The site on this antibiotic biosynthesis monooxygenase posed a mixed chemical problem: a largely helical surface where acidic side chains lay beside aromatic and aliphatic ones. A binder had to accommodate both charge and exposed hydrocarbon. All structures and outcomes below were computed, and none was checked by experiment.

Target sequence: MIATEKGNMMISPKQPGTVLKMRAKAGKGDALFELTNKLHYNGDPDGPVDWILCQDDKDSDILWAFEFYKDADSFIRHFTNPAIEDGHDQVLELLAEMPMRVEVHAAFSSFQAK

Starting nanobody: QVQLVESGGGLVQAGDSLRVSCAGSGFTSRIIARGWFRQAPGKEREFVASIRKSGRIKYADSVRGRFTISRDNAESMMYLQMNSLKPEDTAVYYCAAGDPANFGYDSPDNYDYWGQGTQVTVSS

The predicted pose of the binder on its target:
């Protein structure tokens, strides 16, 4: 089941990840969501193995992102990929302020339990 | 062990140029960004410039067009060329190294290693 589990697994314990809070410029929340979603689907093999993009319930210009990577090496390669860095610059142009970013690791995931 | 040592600070007059350098040793593959920060008396340490392993460079708005960051990877050296210096540029300049994501390049908290600093004083 290793190959099948690898193909079906989303988030596993110990995987490195980030939690982001991003505040778009006034009225740019939809543009921020669209761009961020496109960057996640760009197919970087070192990109997040899973992610959740959330719109803040009180402010549609705020996006919360939860992203998890295969391992520490994949995380480093993703954040040094020039195409990803170009996409991040486009994101920064839509933001009212620098994102809040917290590095985390998965301690438990209900996806793995399923 | 990662070590960073700044040099090249000094006293100059407004309008002058000065180059500060940072010698690095003991780098690991986790060092993906290097940067310059500065701290004026009574103020918090502030971002000046960064350069990533990819070669991507960022500047604080206050120095854009006047300061240039560069590196010599063969010798683990990083430089900050400071032109058209102003009294407001007076500060201790620190080099830093770590693995900040592109969204965190300007936060001191995302850099794990720091030099001792070099003083730059710009008189009017």
């Amino acid at each position: 089941m290793i190959a099948t589990e690898k193909g079906n697994m989303m988030i596993s314990p110990k995987q490195p990840g980030t939690v982001l809070k991003m505040r778009a410029k006034a009225g740019k929340g939809d543009a921020l969501f669209e761009l961020t979603n496109k960057l996640h689907y760009n197919g970087d093999p070192d990109g997040p193995v899973d992610w959740i993009l959330c719109q803040d319930d009180k402010d549609s210009d705020i996006l919360w992102a939860f992203e998890f990577y295969k391992d520490a090496d994949s995380f480093i390669r993703h954040f040094t990929n020039p195409a990803i860095e170009d996409g991040h610059d486009q994101v920064l142009e839509l933001l009212a302020e620098m994102p809040m970013r917290v590095e985390v690791h998965a301690a438990f995931s209900s996806f793995q339990a399923k | 062990q990662v070590q960073l040592v700044e040099s090249g600070g000094g006293l100059v007059q407004a309008g002058d140029s000065l180059r500060v350098s940072c010698a690095g040793s003991g780098f690991t593959s986790r060092i993906i960004a290097r940067g310059w920060f500065r701290q004026a008396p009574g103020k918090e340490r502030e971002f000046v410039a960064s350069i990533r392993k990819s070669g991507r460079i960022k500047y604080a708005d206050s120095v854009r067009g006047r300061f240039t960051i560069s590196r010599d990877n063969a010798e683990s050296m990083m430089y900050l060329q400071m032109n058209s210096l102003k009294p407001e540029d007076t500060a201790v300049y620190y080099c830093a190294a770590g693995d900040p994501a592109n969204f965190g390049y300007d936060s001191p908290d995302n850099y794990d290693y720091w030099g001792q600093g070099t003083q730059v004083t710009v008189s009017s």

Residues are numbered sequentially along each chain, without an antibody numbering scheme. Every substitution was made in the binder.

## Step 1: positions 29, 56 and 99

The substitutions were S to W at position 29, R to F at 56 and D to L at 99. S29 had grazed target I76, R56 had formed salt bridges with target E85, D86 and D89, and D99 had sat near the like-charged target E103. Of the two designs, the original was predicted to bind far better. The variant had no reliable pose. Losing three salt bridges was a plausible cause, though not isolated.

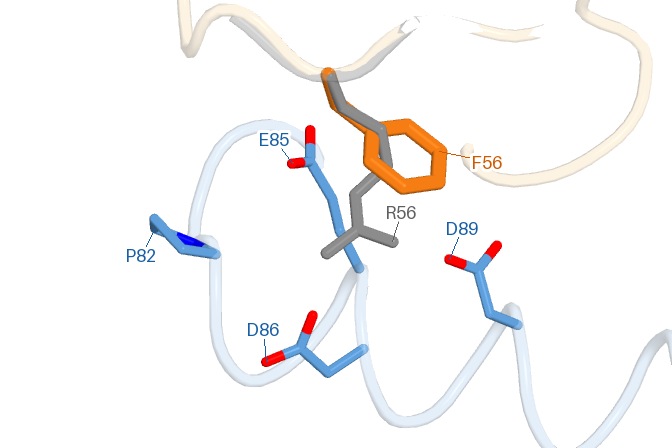
R to F at 56, overlaid on the earlier pose, with the old side chain gray, the new orange and target E85, D86 and D89 blue. These views use one predicted model apiece and draw its polar contacts as dashes; the text goes by what most predictions agree on, which may be fewer bonds.

## Step 2: positions 54 and 105

S to I at position 54 came with Y to G at 105. S54 had hydrogen-bonded to target E85, and Y105 had rested against target M98. The variant was expected to bind much more weakly than the starting design. It could not be placed confidently, perhaps because isoleucine lacks a hydroxyl and glycine offers no side chain for packing.

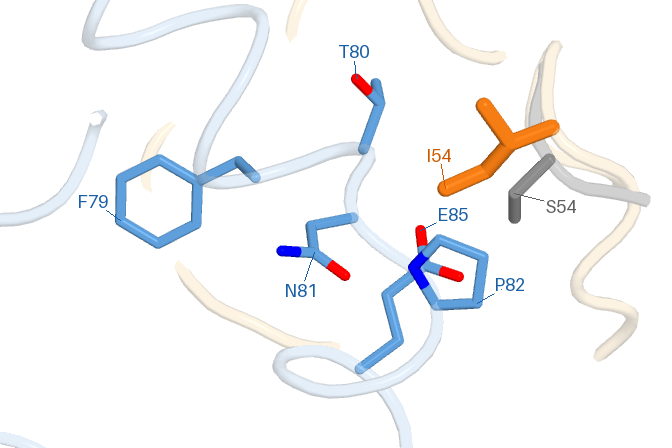
S to I at 54, overlaid on the earlier pose near target P82 and E85.

## Step 3: positions 30 and 103

R to N at position 30 accompanied F to M at 103. R30 had brushed target A72, while F103 had nestled among target L20, H88, V91, L92 and P99. Set against the starting design, predicted binding was far inferior. No dependable pose emerged. Flexible methionine may have filled this hydrophobic pocket less well than a ring, although position 30 could also have contributed.

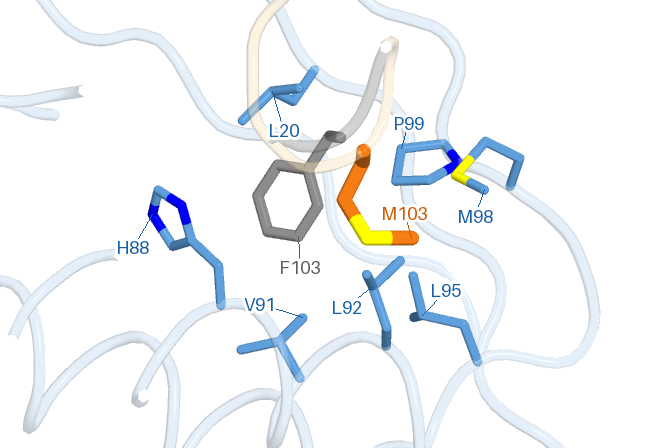
F to M at 103, overlaid on the earlier pose among target L20, H88, V91 and L92.

## Step 4: positions 102 and 103

This step made N to I at position 102, which had leaned on target H88, and F to Y at 103, in the pocket. Predicted binding was, tentatively, reduced. The pose was uncertain, but burying a tyrosine hydroxyl among nonpolar groups could have been costly, as could the branched neighbour.

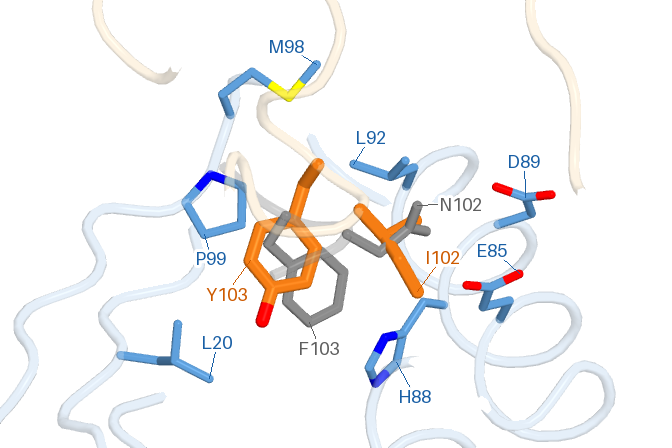
F to Y at 103 and N to I at 102, near target L20, H88 and L92.

## Step 5: positions 56 and 105

R to K at position 56, facing the target's acids, was paired with Y to K at 105, against target M98. The modelled hold became looser, with no trustworthy pose. Lysine kept the charge at 56 but may have bridged several carboxylates less well than arginine's broad guanidinium group; the lost tyrosine was another candidate.

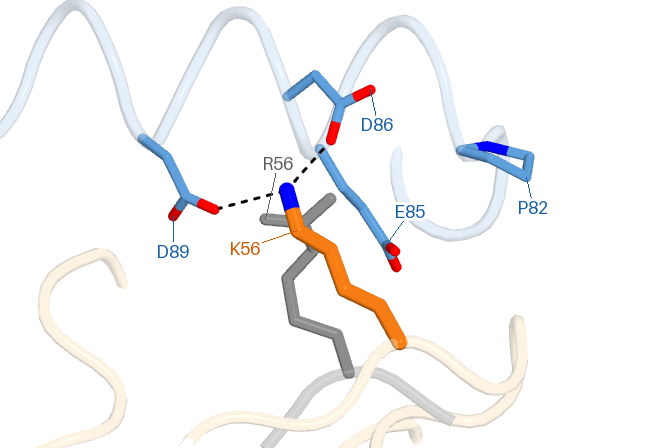
R to K at 56, near target E85, D86 and D89.

## Step 6: positions 56, 102 and 103

The substitutions were R to L at position 56, N to M at 102 and F to H at 103, whose old residues had met the target's acids, its H88 and its pocket, respectively. The starting design was the far better predicted binder. The variant found no settled pose, plausibly because it both removed a charge partner and put a smaller, polar ring into the pocket.

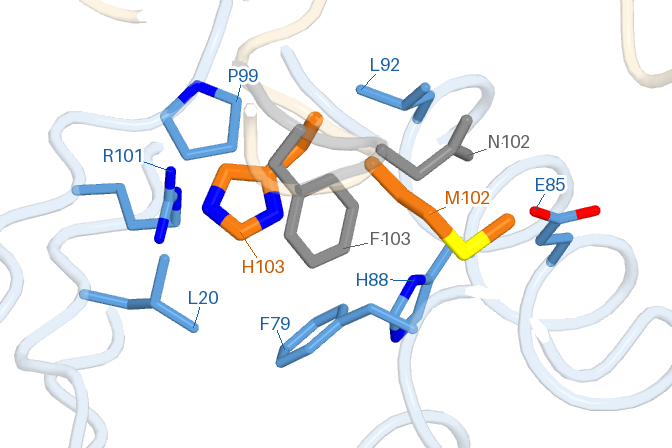
F to H at 103 and N to M at 102, overlaid on the earlier pose near target L20, H88 and L92.

## Step 7: positions 103 and 111

F to W at position 103, in the pocket, came with Y to F at 111, which had no lasting target contact. The variant was expected to bind more strongly and became the best design so far.

W103 kept target H88, V91, L92 and P99, left L20, and reached M22, F79 and R101. Binder P100 gained packing on target F75 and F79, while binder R52 traded target E85 and the F79 backbone for D89. Because F111 remained out of contact, the larger ring was the likelier cause, though untested alone.

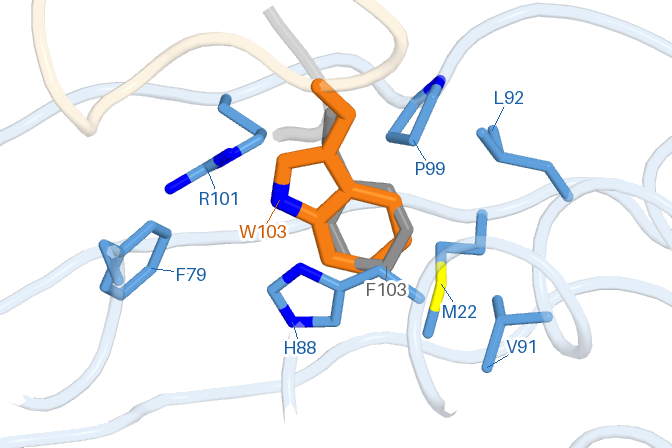
F to W at 103, among target M22, F79, H88, V91 and L92.

## Step 8: position 52

R to F at position 52 replaced a residue salt-bridged to target D89. Against the best design so far, computed binding was far inferior, and no credible pose remained. This lone substitution suggested that the acidic patch needed a positive partner here, which a phenyl ring could not supply.

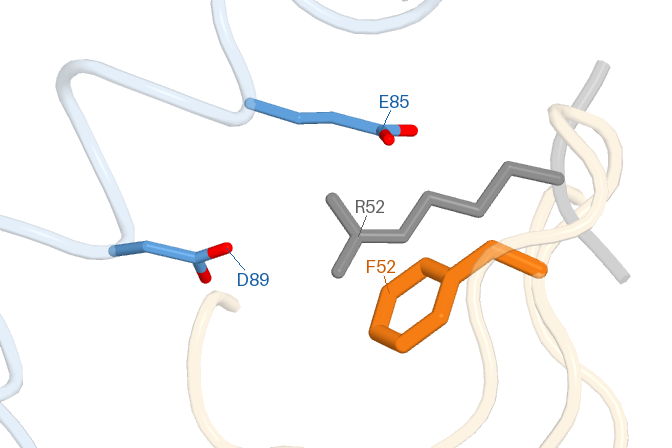
R to F at 52, near target E85 and D89.

## Step 9: positions 54, 101 and 110

The substitutions were S to K at position 54, A to Q at 101 and N to Y at 110. S54 had hydrogen-bonded to target E85, and N110 had skimmed target M98. A101 had packed against target E103 and made a backbone hydrogen bond to target R101. Predicted binding fell sharply, leaving the pose unresolved. All three replacements were larger, so crowding was one possibility.

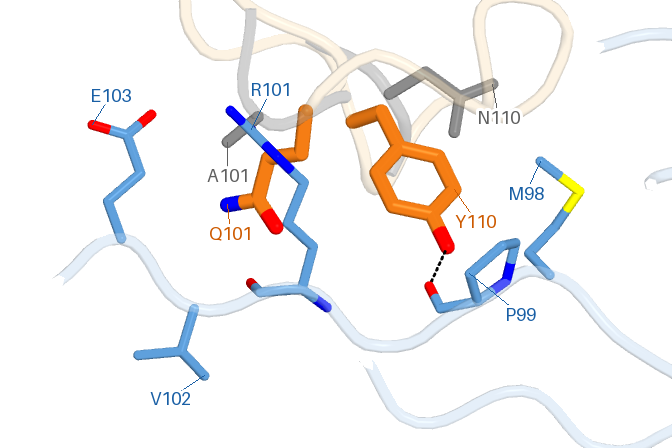
A to Q at 101 and N to Y at 110, near target M98, R101 and E103.

## Step 10: position 30

R to K at position 30 altered a residue that by now lay against target I76 and formed a salt bridge with target E103. The predicted hold loosened. K30 lost the bridge and only grazed I76, and binder I32 and P100 also shed contacts. Charge alone seemed insufficient without arginine's reach.

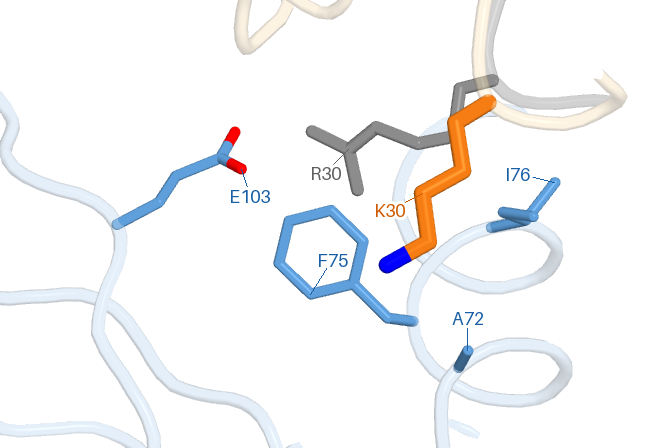
R to K at 30, near target I76 and E103.

## Step 11: position 104

G to R at position 104 replaced a residue that had scarcely touched target L92. The variant was the better predicted binder and was carried forward. R104 packed against target L92 and M98 without a salt bridge, so its long hydrocarbon stem probably helped by covering nonpolar surface. Binder R52 returned from target D89 to E85, and binder S54 gained target P82.

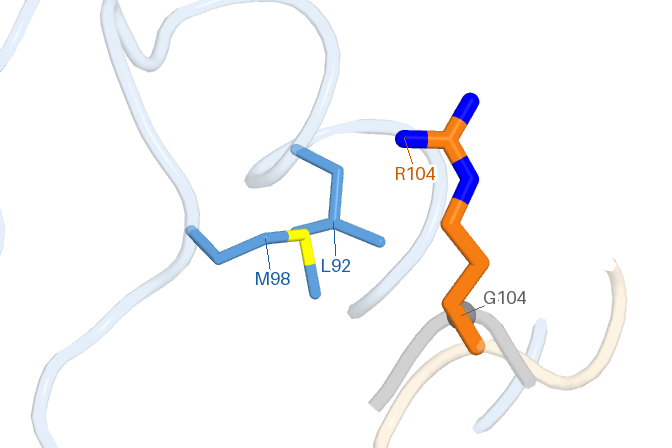
G to R at 104, beside target L92 and M98.

## Step 12: position 106

D to N at position 106 changed a residue with no persistent target contact at this stage. Binding was expected to be much weaker than for the best design so far. N106 brushed target M98, and binder P100 and A101 lost their backbone hydrogen bonds to target R101, although polar contacts formed elsewhere. The aspartate may have supported this loop's shape indirectly.

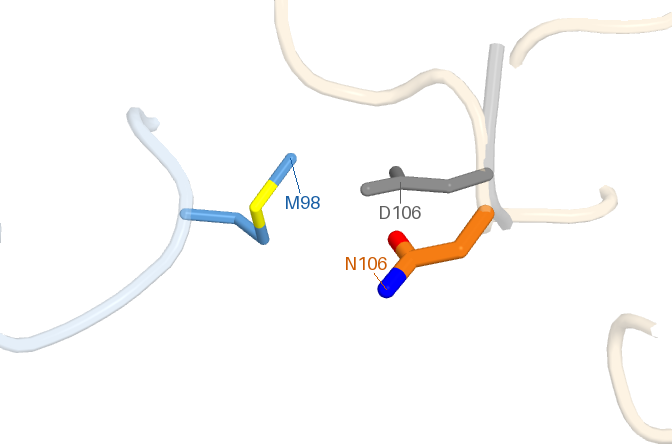
D to N at 106 near target M98, with the old binder overlaid on the new pose.

## Step 13: positions 29, 100 and 101

The substitutions were S to P at position 29, P to V at 100 and A to G at 101. S29 had grazed target I76, P100 had packed on target F75 and F79, and both P100 and A101 had backbone hydrogen bonds to target R101. Predicted binding was superior, making this the best design so far.

V100 added target I76 to the two phenylalanines but lost its hydrogen bond; G101 kept its own, and P29 stayed peripheral. Binder D99 no longer sat close to target E103. Better packing and less repulsion were plausible reasons, but no substitution could be credited individually.

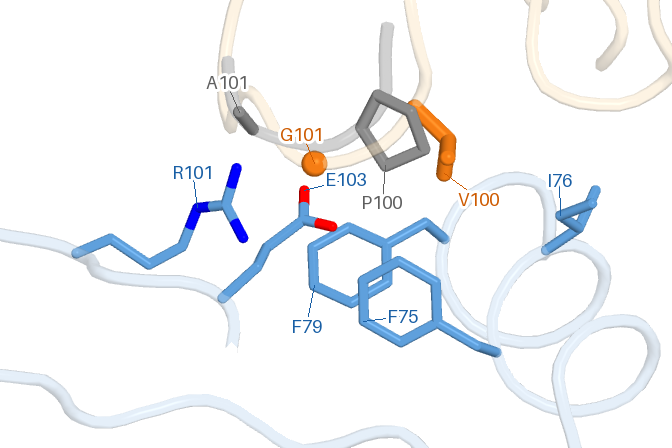
P to V at 100 and A to G at 101, near target F75, I76, F79 and R101.

## Step 14: positions 34 and 102

R to M at position 34, which had no stable target contact, came with N to K at 102, by now only skimming target F79 and R101. Predicted binding was essentially unchanged, and neither was kept. M34 stayed clear and K102 merely brushed target R101, suggesting that both were peripheral.

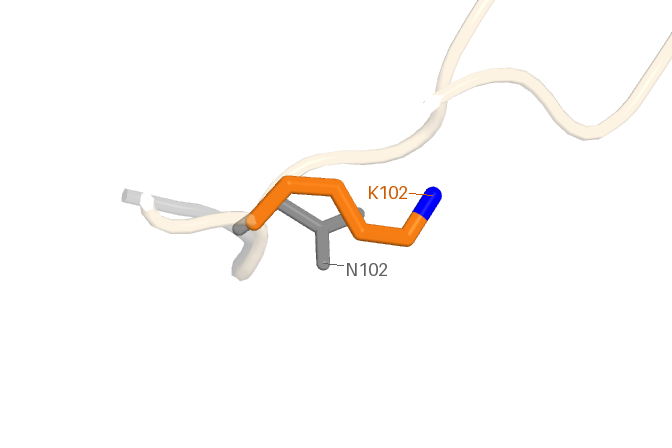
N to K at 102, with no target residue near enough to draw.

## Step 15: positions 32, 106 and 110

The substitutions were I to V at position 32, D to N at 106 and N to D at 110. Only I32 had a steady contact, with target T80. The modelled hold was neither tighter nor looser, and the variant was set aside. V32 retained T80. The contrast with step 12 was not explained by contacts; D110 or the changes adopted in step 13 may have compensated for N106.

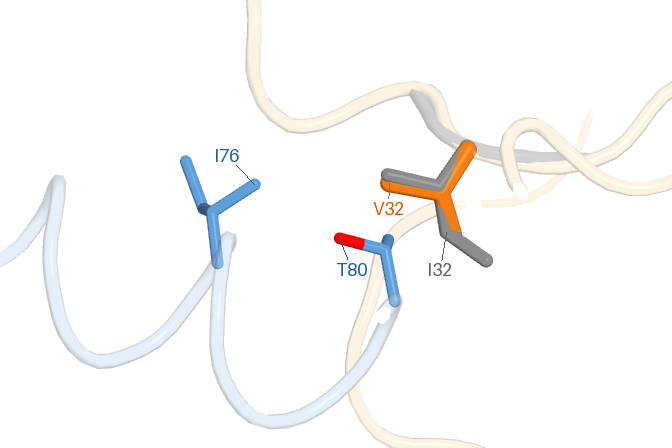
I to V at 32, beside target I76 and T80.

## Step 16: position 102

N to K at position 102, lightly touching target F79 and R101, was tried alone. Neither design was the clearly better predicted binder, so asparagine stayed. K102 only grazed target R101, while binder W103 exchanged target M22 for M98 and R101, apparently an even trade.

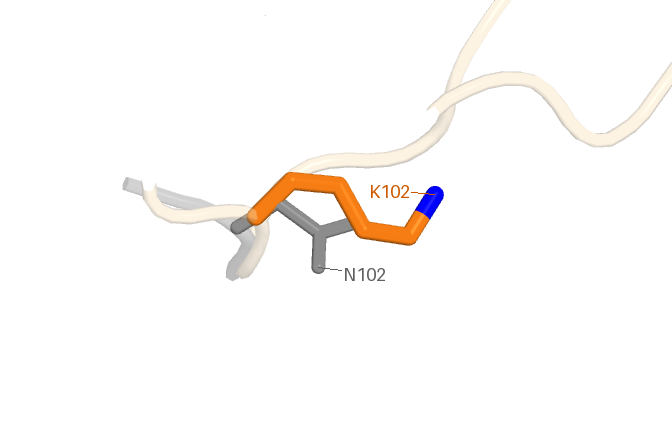
N to K at 102, with no target residue within drawing range.

## Step 17: position 32

I to V at position 32, against target T80, was also tried alone. Expected binding was on par with the best design so far, which was retained. Valine preserved the contact, so isoleucine's extra carbon seemed dispensable.

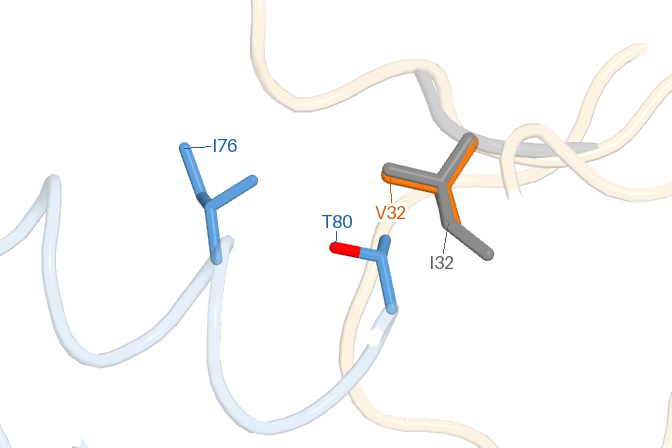
I to V at 32, near target I76 and T80.

## Step 18: position 54

S to G at position 54 replaced a side chain that packed on target P82 and hydrogen-bonded to target E85. Computed binding was inferior, and serine stayed. G54 only brushed target T80 and P82, consistent with a need for the hydroxyl, which the earlier isoleucine and lysine also lacked.

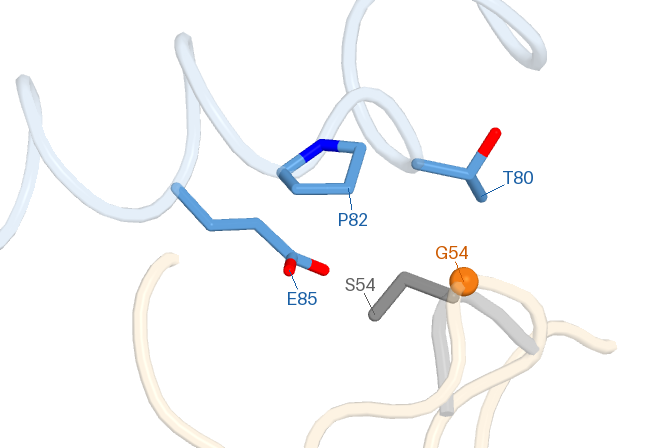
S to G at 54, near target T80, P82 and E85.

## Step 19: positions 32 and 102

I to V at position 32, against target T80, was combined with N to K at 102, at the fringe of target F79 and R101. Predicted binding was again about unchanged, and the pair was not adopted. V32 held T80 and K102 grazed target R101, much as each had separately.

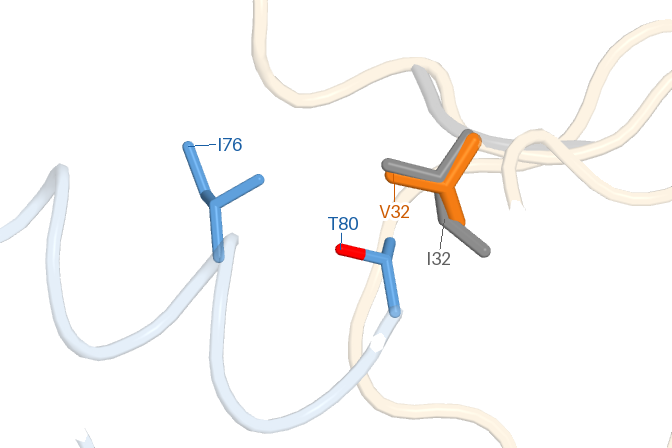
I to V at 32, alongside target I76 and T80.

## What this target wanted

The best design overall came from step 13 and carried P29, V100, G101, W103, R104 and F111. It had a confidently modelled interface and was predicted to bind far better than the start.

Final nanobody: QVQLVESGGGLVQAGDSLRVSCAGSGFTPRIIARGWFRQAPGKEREFVASIRKSGRIKYADSVRGRFTISRDNAESMMYLQMNSLKPEDTAVYYCAAGDVGNWRYDSPDNFDYWGQGTQVTVSS

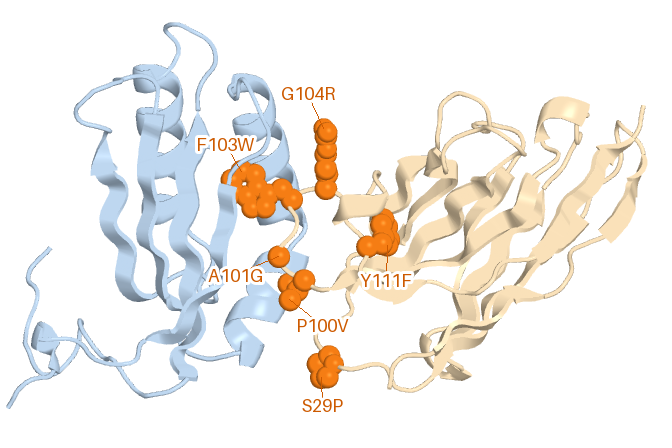
The final complex, with the target pale blue, the binder pale orange and side chains differing from the start as orange spheres.

On the polar side, the predictions favored binder arginines at 52 and 56 facing the target's E85, D86 and D89 cluster, serine at 54 bonding to target E85, and arginine at 30 reaching target E103.

On the nonpolar side, they favored tryptophan at binder position 103, in the pocket lined by target L20, M22, H88, V91, L92 and P99, and a long side chain at 104 across target L92 and M98. Valine at 100 covered target F75, I76 and F79, while glycine at 101 held target R101 through its backbone. Binder position 32 tolerated valine, and 102 tolerated lysine.

The predictions argued against replacing the arginines at 30, 52 and 56, removing the hydroxyl at 54, or neutralizing D106 alone. Smaller or more polar residues at 103 also fared poorly, though they were only tested alongside other substitutions.